User: The target is a PadR family transcriptional regulator from Lachnospiraceae.

Target sequence: MQEERDGESVNRLGFLVLSVLLANNADNRMAAMSLKEIMQTEDLDVKENTLFKKLRDYENQGYVKKGMKDGKANTFYITDDGKEFLEQNKK

Starting nanobody, numbered sequentially along the chain: QLQLVESGGGLVQAGGSMRLSCAASGSIAGDVMGWHRQAPGKQRELVAAIRSTTPYYDDSVKGRFTISRDNTKNTVYLQMNSLKVEDTAVYYCARFVRGPDGGKFYWGQGTQVTVSS

Computed backbone of the complex, before any changes:
Amino acid sequence: MQEERDGESVNRLGFLVLSVLLANNADNRMAAMSLKEIMQTEDLDVKENTLFKKLRDYENQGYVKKGMKDGKANTFYITDDGKEFLEQNKK
Amino acid sequence: QLQLVESGGGLVQAGGSMRLSCAASGSIAGDVMGWHRQAPGKQRELVAAIRSTTPYYDDSVKGRFTISRDNTKNTVYLQMNSLKVEDTAVYYCARFVRGPDGGKFYWGQGTQVTVSS
């Protein structure tokens, strides 16, 4: 048993975030969700900065993209690649 | 059930201007409102949207189109200037609402815009 917990908590946050975006139909620029909206939808038990870092990581991997701004706040939506990643890792 | 009714479309010469209106049957305050268009043989594409006071424009219309909303009239507008033949499409008003069951789009029936050369 060599790996299990350090990467797992980050991966679980990533799964939860993508799941929130998918469940809320946040898959295009109009439907994108801000950090505030994501955290209000699901208790992720993390700080806003931790969520932001995960979203930026997933943006760099092509799993999310930025949508239209909500005031000054960035919003994010799940891409087709993000949906495939989520589906492959639900099992 | 909230309804969206587009108006203001028609025939216009290239270089001309046109203003589309989208009247909602109920409050649109707090909603994301937008305009999509569908040209013959093409997929529907987002043209412009407005969330709170922040507009978004597709690159193809930026600088030519202006979206605005009047929450007291439950109406969203699309001012289209410097129209081109490639702007010819059916324009649809869209409303996005996030509720307990997730997000949902509501669409109008569309209004035809035809730009002649």

All structures and binding effects discussed here are computed, not measured. What does G103Y in the binder's CDR3 do?

Advisor: G103Y is predicted to be damaging. The glycine's backbone hydrogen-bonds to target N25 and to the backbone of target N24. With tyrosine, the binder cannot be placed reliably on the target, so there are no new contacts to explain the loss. The starting design remains the template, the best design so far, on which each mutant is built.

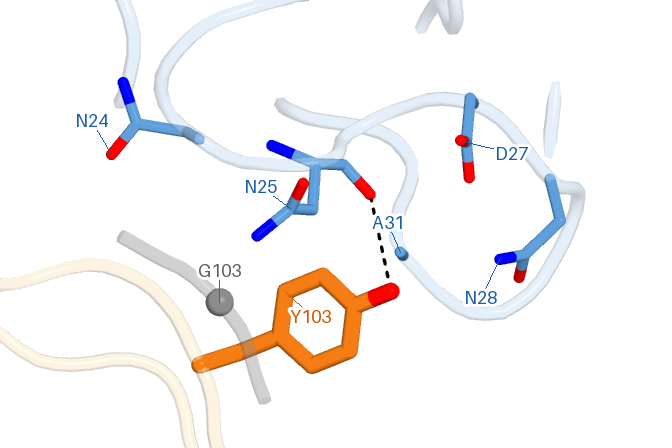
G103Y, with the old residue in gray, the new side chain in orange and target N24, N25, D27, N28 and A31 in blue. Dashes in these pictures mark polar contacts in a single prediction; only those that persist from model to model count as bonds in the text.

User: What about F105M, in the same loop?

Advisor: This mutant outperforms the template in silico and replaces it. F105 lies against target N28, M30 and A31, whereas methionine keeps only M30. Elsewhere, binder L46 gains contact with target R29, and binder A49 loses target M30. A flexible hydrophobic chain may fit this target loop more comfortably than a rigid ring.

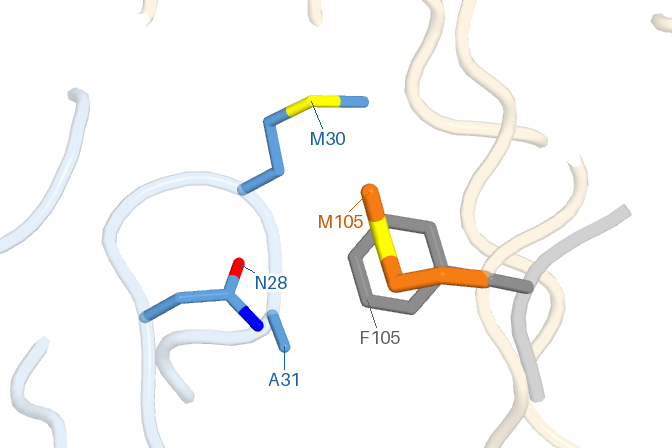
F105M beside target N28, M30 and A31.

User: How does M33I/T54Q/A94E fare?

Advisor: It underperforms in silico. Binder position 33, in CDR1, only grazes target M30 before and after. In CDR2, Q54 touches target K69 and G71 but lacks threonine's hydrogen bond to the G71 backbone. In CDR3, E94 meets target M30 as alanine does, and binder V32 gains target M68. The lost bond or a charge beside hydrophobic M30 could be costly, but the substitutions cannot be separated here.

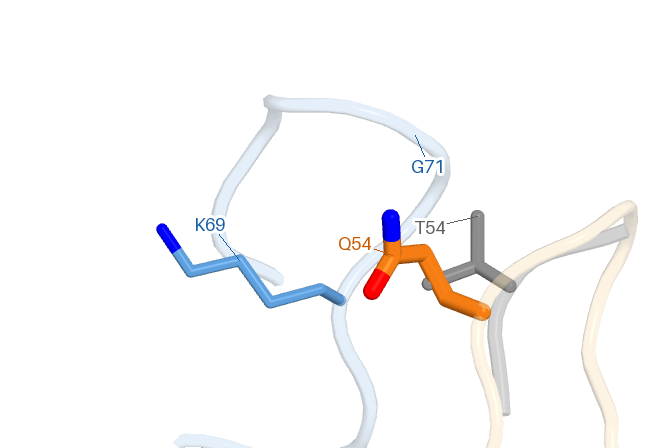
T54Q with target K69 and G71.

User: And Y56H/K104R/M105F?

Advisor: The combination is predicted to be severely damaging. In CDR2, H56 keeps tyrosine's hydrogen bond to target R29 and its contact with M68, but no longer rests against R29. In CDR3, position 104 has no lasting target contact either way, and F105 again touches target N28, M30 and A31. Target E37 switches its salt bridge from binder R51 to R98, and binder T54 loses target K69 and G71. Undoing F105M probably explains part of the drop, while the other substitutions' share is unknown.

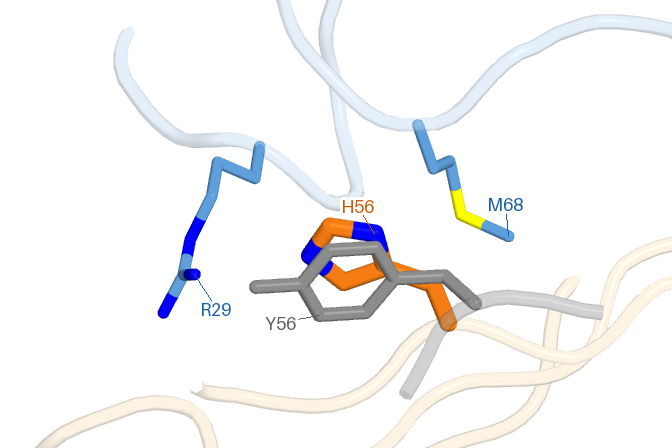
Y56H next to target R29 and M68.

User: What happens with M105Y?

Advisor: It underperforms by a wide margin in silico. Tyrosine trades methionine's contact with target M30 for a hydrogen bond to N28. Binder L46 loses target R29, and target E37 again passes from binder R51 to R98. Both aromatic residues do worse than methionine, which suggests that pliable, nonpolar packing matters more here than an added polar bond. M105 stays.

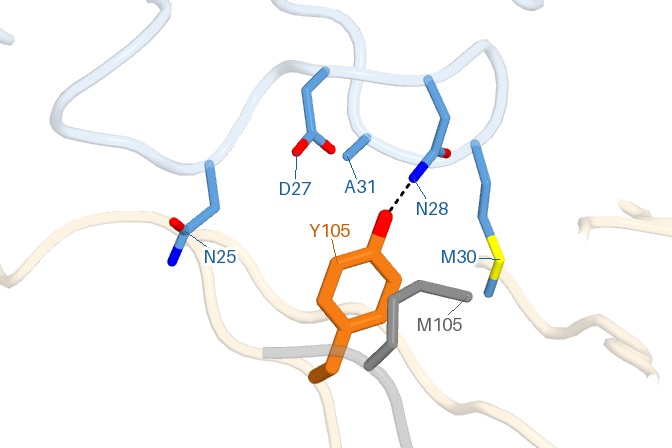
M105Y among target N25, D27, N28, M30 and A31.

User: What does G103K do?

Advisor: Lysine is predicted to be highly damaging. The template's glycine hydrogen-bonds through its backbone to target N25, but the mutant yields no trustworthy arrangement of the complex. As with tyrosine, the side chain may be hard to accommodate in this template, though no contacts are available to confirm that.

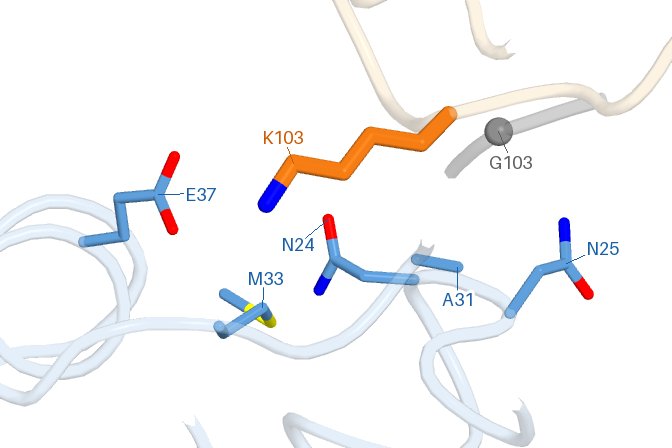
G103K with target N24, N25, A31, M33 and E37.

User: How about A49L, in CDR2?

Advisor: A49L underperforms badly in silico. Alanine sits against target M68, while the leucine mutant's position on the target is uncertain. One plausible reading is that this spot has room for a methyl group and little more, so a larger hydrophobic side chain crowds it.

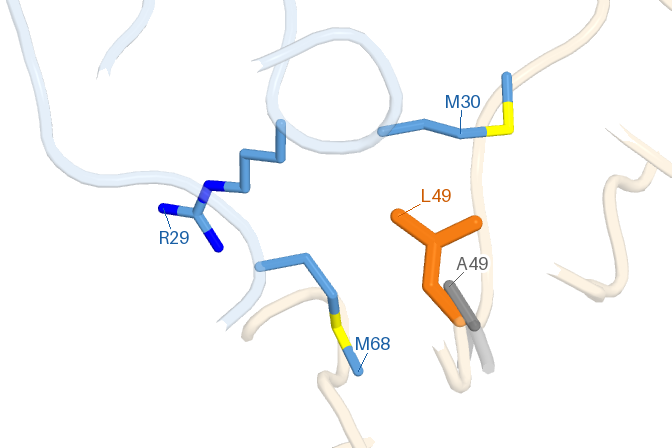
A49L near target R29, M30 and M68.

User: What is the effect of R98H, in CDR3?

Advisor: It is predicted to be very damaging. Arginine hydrogen-bonds to the backbone of target N24 and A31 and leans on target M33. Histidine only brushes target A31, M33 and E37, and is probably too short to bring its hydrogen-bond donors to the same backbone carbonyls.

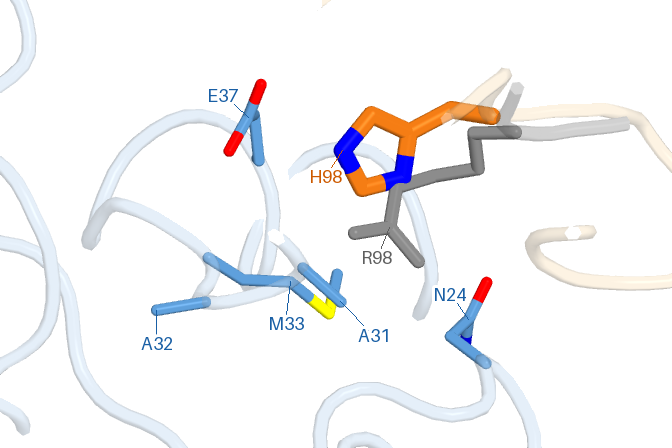
R98H with target N24, A31, A32, M33 and E37.

User: And R51I, in CDR2?

Advisor: That mutant underperforms in silico. Isoleucine preserves the packing against target M68 and D70, but loses arginine's salt bridges to E37 and D70 and its hydrogen bond to the target A32 backbone. A purely nonpolar side chain seems a poor match for this partly acidic patch.

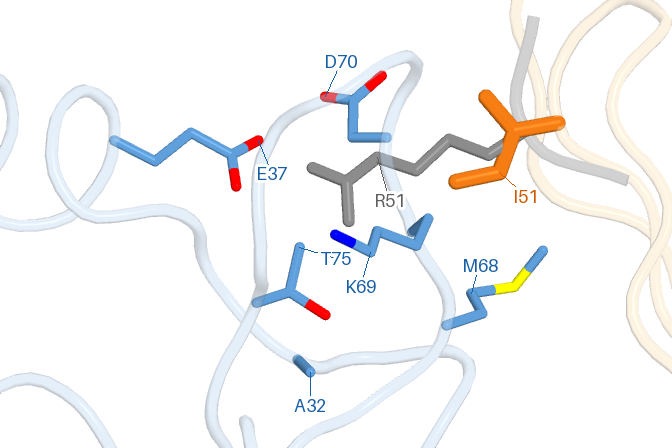
R51I amid target A32, E37, M68, K69, D70 and T75.

User: What does V32T do in CDR1?

Advisor: V32T is predicted to be tolerated, with no real change. Threonine has nearly the shape of valine, which likely explains why it keeps the contact with target M30. It also reaches target M68, without evident benefit, so the template retains V32.

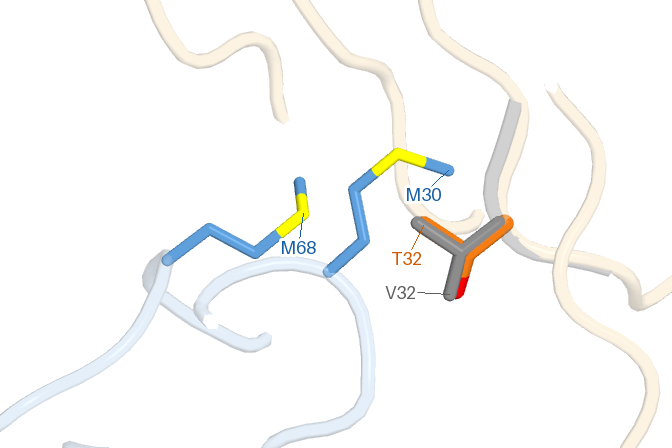
V32T beside target M30 and M68.

User: And G30S, also in the binder's CDR1?

Advisor: G30S is predicted to be advantageous, and it joins F105M in the template. Neither glycine nor serine contacts the target consistently, so the contacts do not explain the gain. Serine restricts the backbone more than glycine and might steady the loop, but that is conjecture.

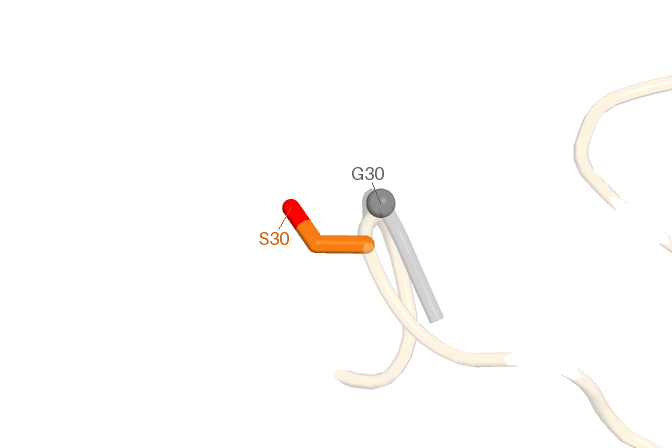
G30S, with no target residue close enough to be drawn.

User: How does T54S compare?

Advisor: It is predicted to be tolerated, coming out about level with the template. Serine keeps the hydrogen bond to the target G71 backbone while giving up threonine's contact with K69. That contact therefore appears dispensable, though without a gain T54 stays.

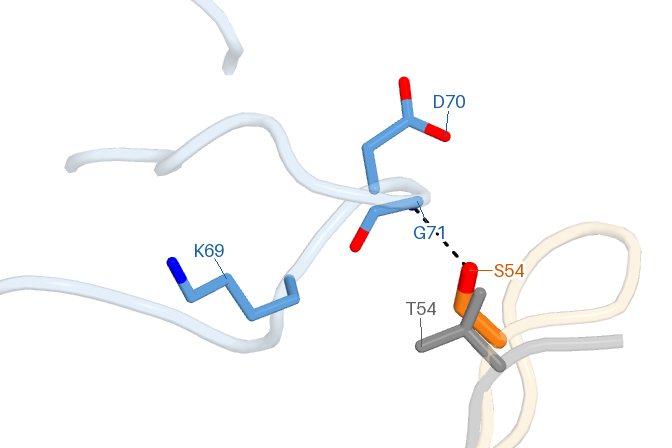
T54S with target K69, D70 and G71.

User: What about R98Y?

Advisor: In silico, R98Y greatly underperforms. Tyrosine lies against target N24 and M33 and hydrogen-bonds to T41, but arginine's bonds to the N24 and A31 backbone disappear. Binder G103 regains its backbone bond to target N24, and binder T54 loses target K69. With histidine also faring poorly, this position seems to favor arginine's reach and positively charged tip over a ring.

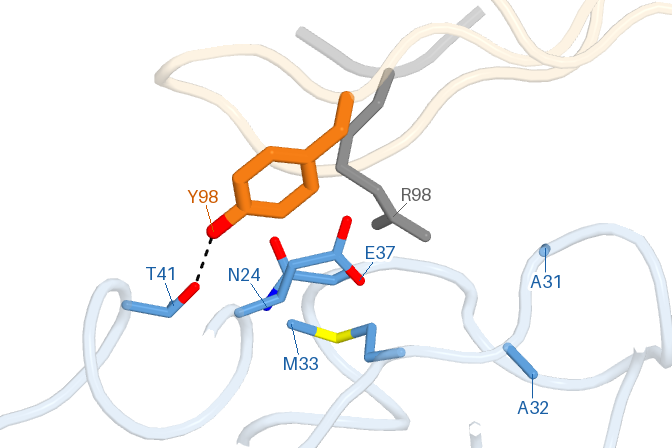
R98Y among target N24, A31, A32, M33, E37 and T41.

User: What comes of I50L/F96S/G103F?

Advisor: This mutant outperforms the template in silico, and all three substitutions are carried forward. Position 50, in CDR2, only skims target M68 with either residue. In CDR3, F96 touches target A31, whereas S96 sits against target M30 and hydrogen-bonds to its backbone. F103 keeps the backbone bond to target N25, adds one to the N24 backbone, and spreads across target N25, A26, A31, A32 and M33. Binder R98 takes over the salt bridge to target E37 from R51, which also loses its bond to target A32, and binder T54 loses target K69.

Since G103Y is damaging with F96 present, shrinking residue 96 may make room for a ring at 103, as both phenylalanines contact target A31. No mutant isolates these substitutions, however, so the credit belongs to the set.

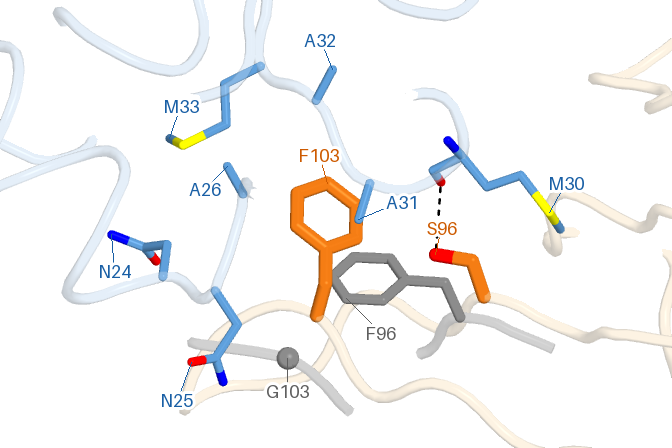
G103F and F96S with target N24, N25, A26, M30, A31, A32 and M33.

User: What does P55I do in CDR2?

Advisor: P55I is predicted to be tolerated, making little difference. Proline and isoleucine both have only glancing contact with target M68, so the position appears peripheral. Binder T54 recovers target K69 to no clear effect, and P55 stays.

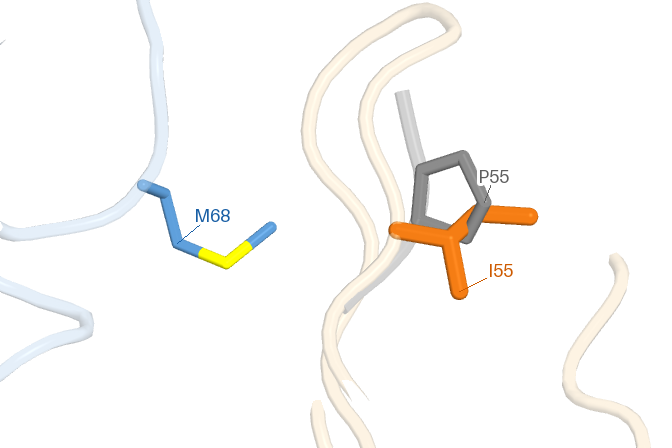
P55I near target M68.

User: And R51N?

Advisor: It performs on a par with the template in silico, so R51 is kept. In this template, arginine touches target M68 and D70 and forms a salt bridge with D70. Asparagine retains M68 and instead hydrogen-bonds to the target K69 backbone. The contrast with R51I may reflect asparagine's polarity, or arginine having less to lose now that binder R98 pairs with target E37.

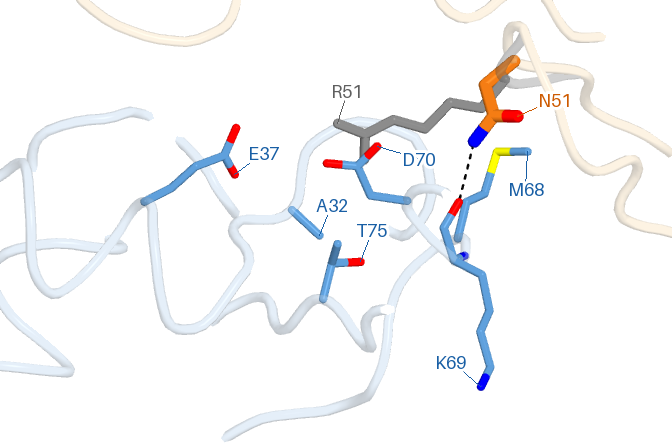
R51N with target A32, E37, M68, K69, D70 and T75.

User: How does F103P fare?

Advisor: It is predicted to be strongly damaging. Proline touches target N24, A31 and M33, but loses the hydrogen bonds to N24 and N25 and the ring's packing against N25, A26 and A32. New contacts elsewhere, including a bond from binder R98 to the target A32 backbone, do not compensate. Proline lacks a backbone NH and constrains the chain, so it probably disrupts the pairing of the loops as well as covering less surface.

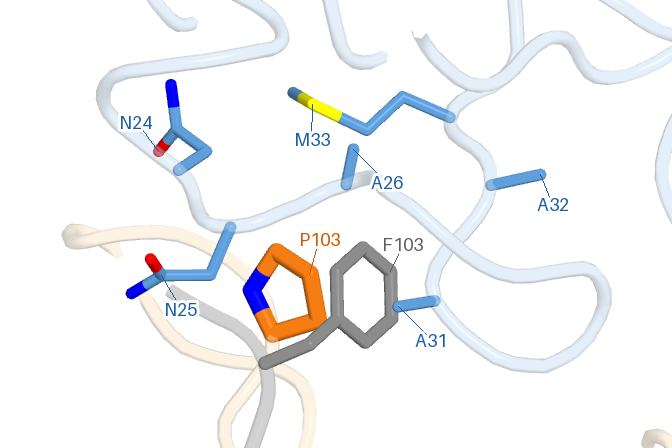
F103P beside target N24, N25, A26, A31, A32 and M33.

User: What about S96I?

Advisor: S96I underperforms heavily in silico. Isoleucine contacts target M30 and A31 but lacks serine's hydrogen bond to the M30 backbone. Binder F103 also loses target N25, A26 and A32, although binder R51 recovers its bonds to target A32 and E37. This supports the inference that bulk at 96 keeps a ring at 103 from settling onto the target.

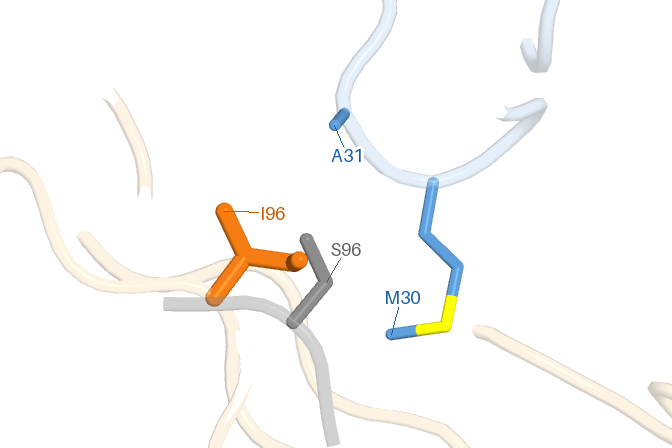
S96I with target M30 and A31.

User: Which design is best overall?

Advisor: The template carrying G30S/I50L/F96S/G103F/F105M. It far outperforms the starting nanobody in silico, and its interface is predicted with confidence.

Final sequence: QLQLVESGGGLVQAGGSMRLSCAASGSIASDVMGWHRQAPGKQRELVAALRSTTPYYDDSVKGRFTISRDNTKNTVYLQMNSLKVEDTAVYYCARSVRGPDGFKMYWGQGTQVTVSS

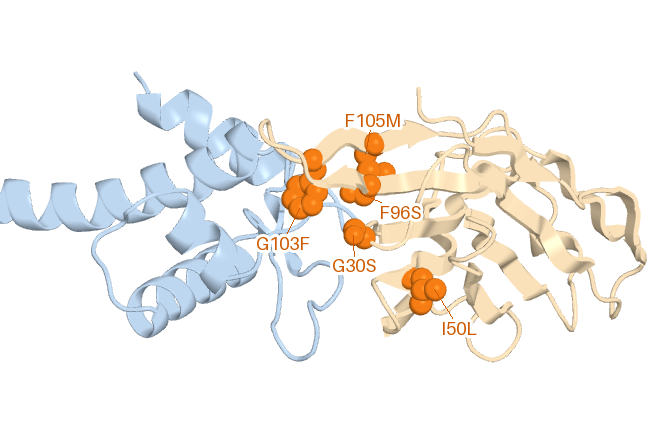
The whole final complex, with the target in pale blue, the binder in pale orange and the side chains that differ from the start as orange spheres.

User: What does this target want from a binder?

Advisor: The predictions favor a snug, mostly nonpolar cradle for target M30, formed by binder V32, L46, A49, A94 and M105, with Y56 against target R29 and M68. They prefer small alanine to leucine at 49, and flexible methionine to an aromatic ring at 105.

Along the target loop from N25 to M33, they favor a small hydrogen-bonding serine at binder 96 together with phenylalanine at 103, whose backbone bonds to target N24 and N25. Arginine is preferred at 98, facing target E37, and a polar residue, arginine or asparagine, suits 51 near target M68 and D70. Serine at binder 30 helps for reasons the contacts do not reveal, while 32, 54 and 55 allow some variation.

The predictions argue against histidine or tyrosine at 98, isoleucine at 51, proline at 103, and bulky side chains at 96 and 103 at the same time.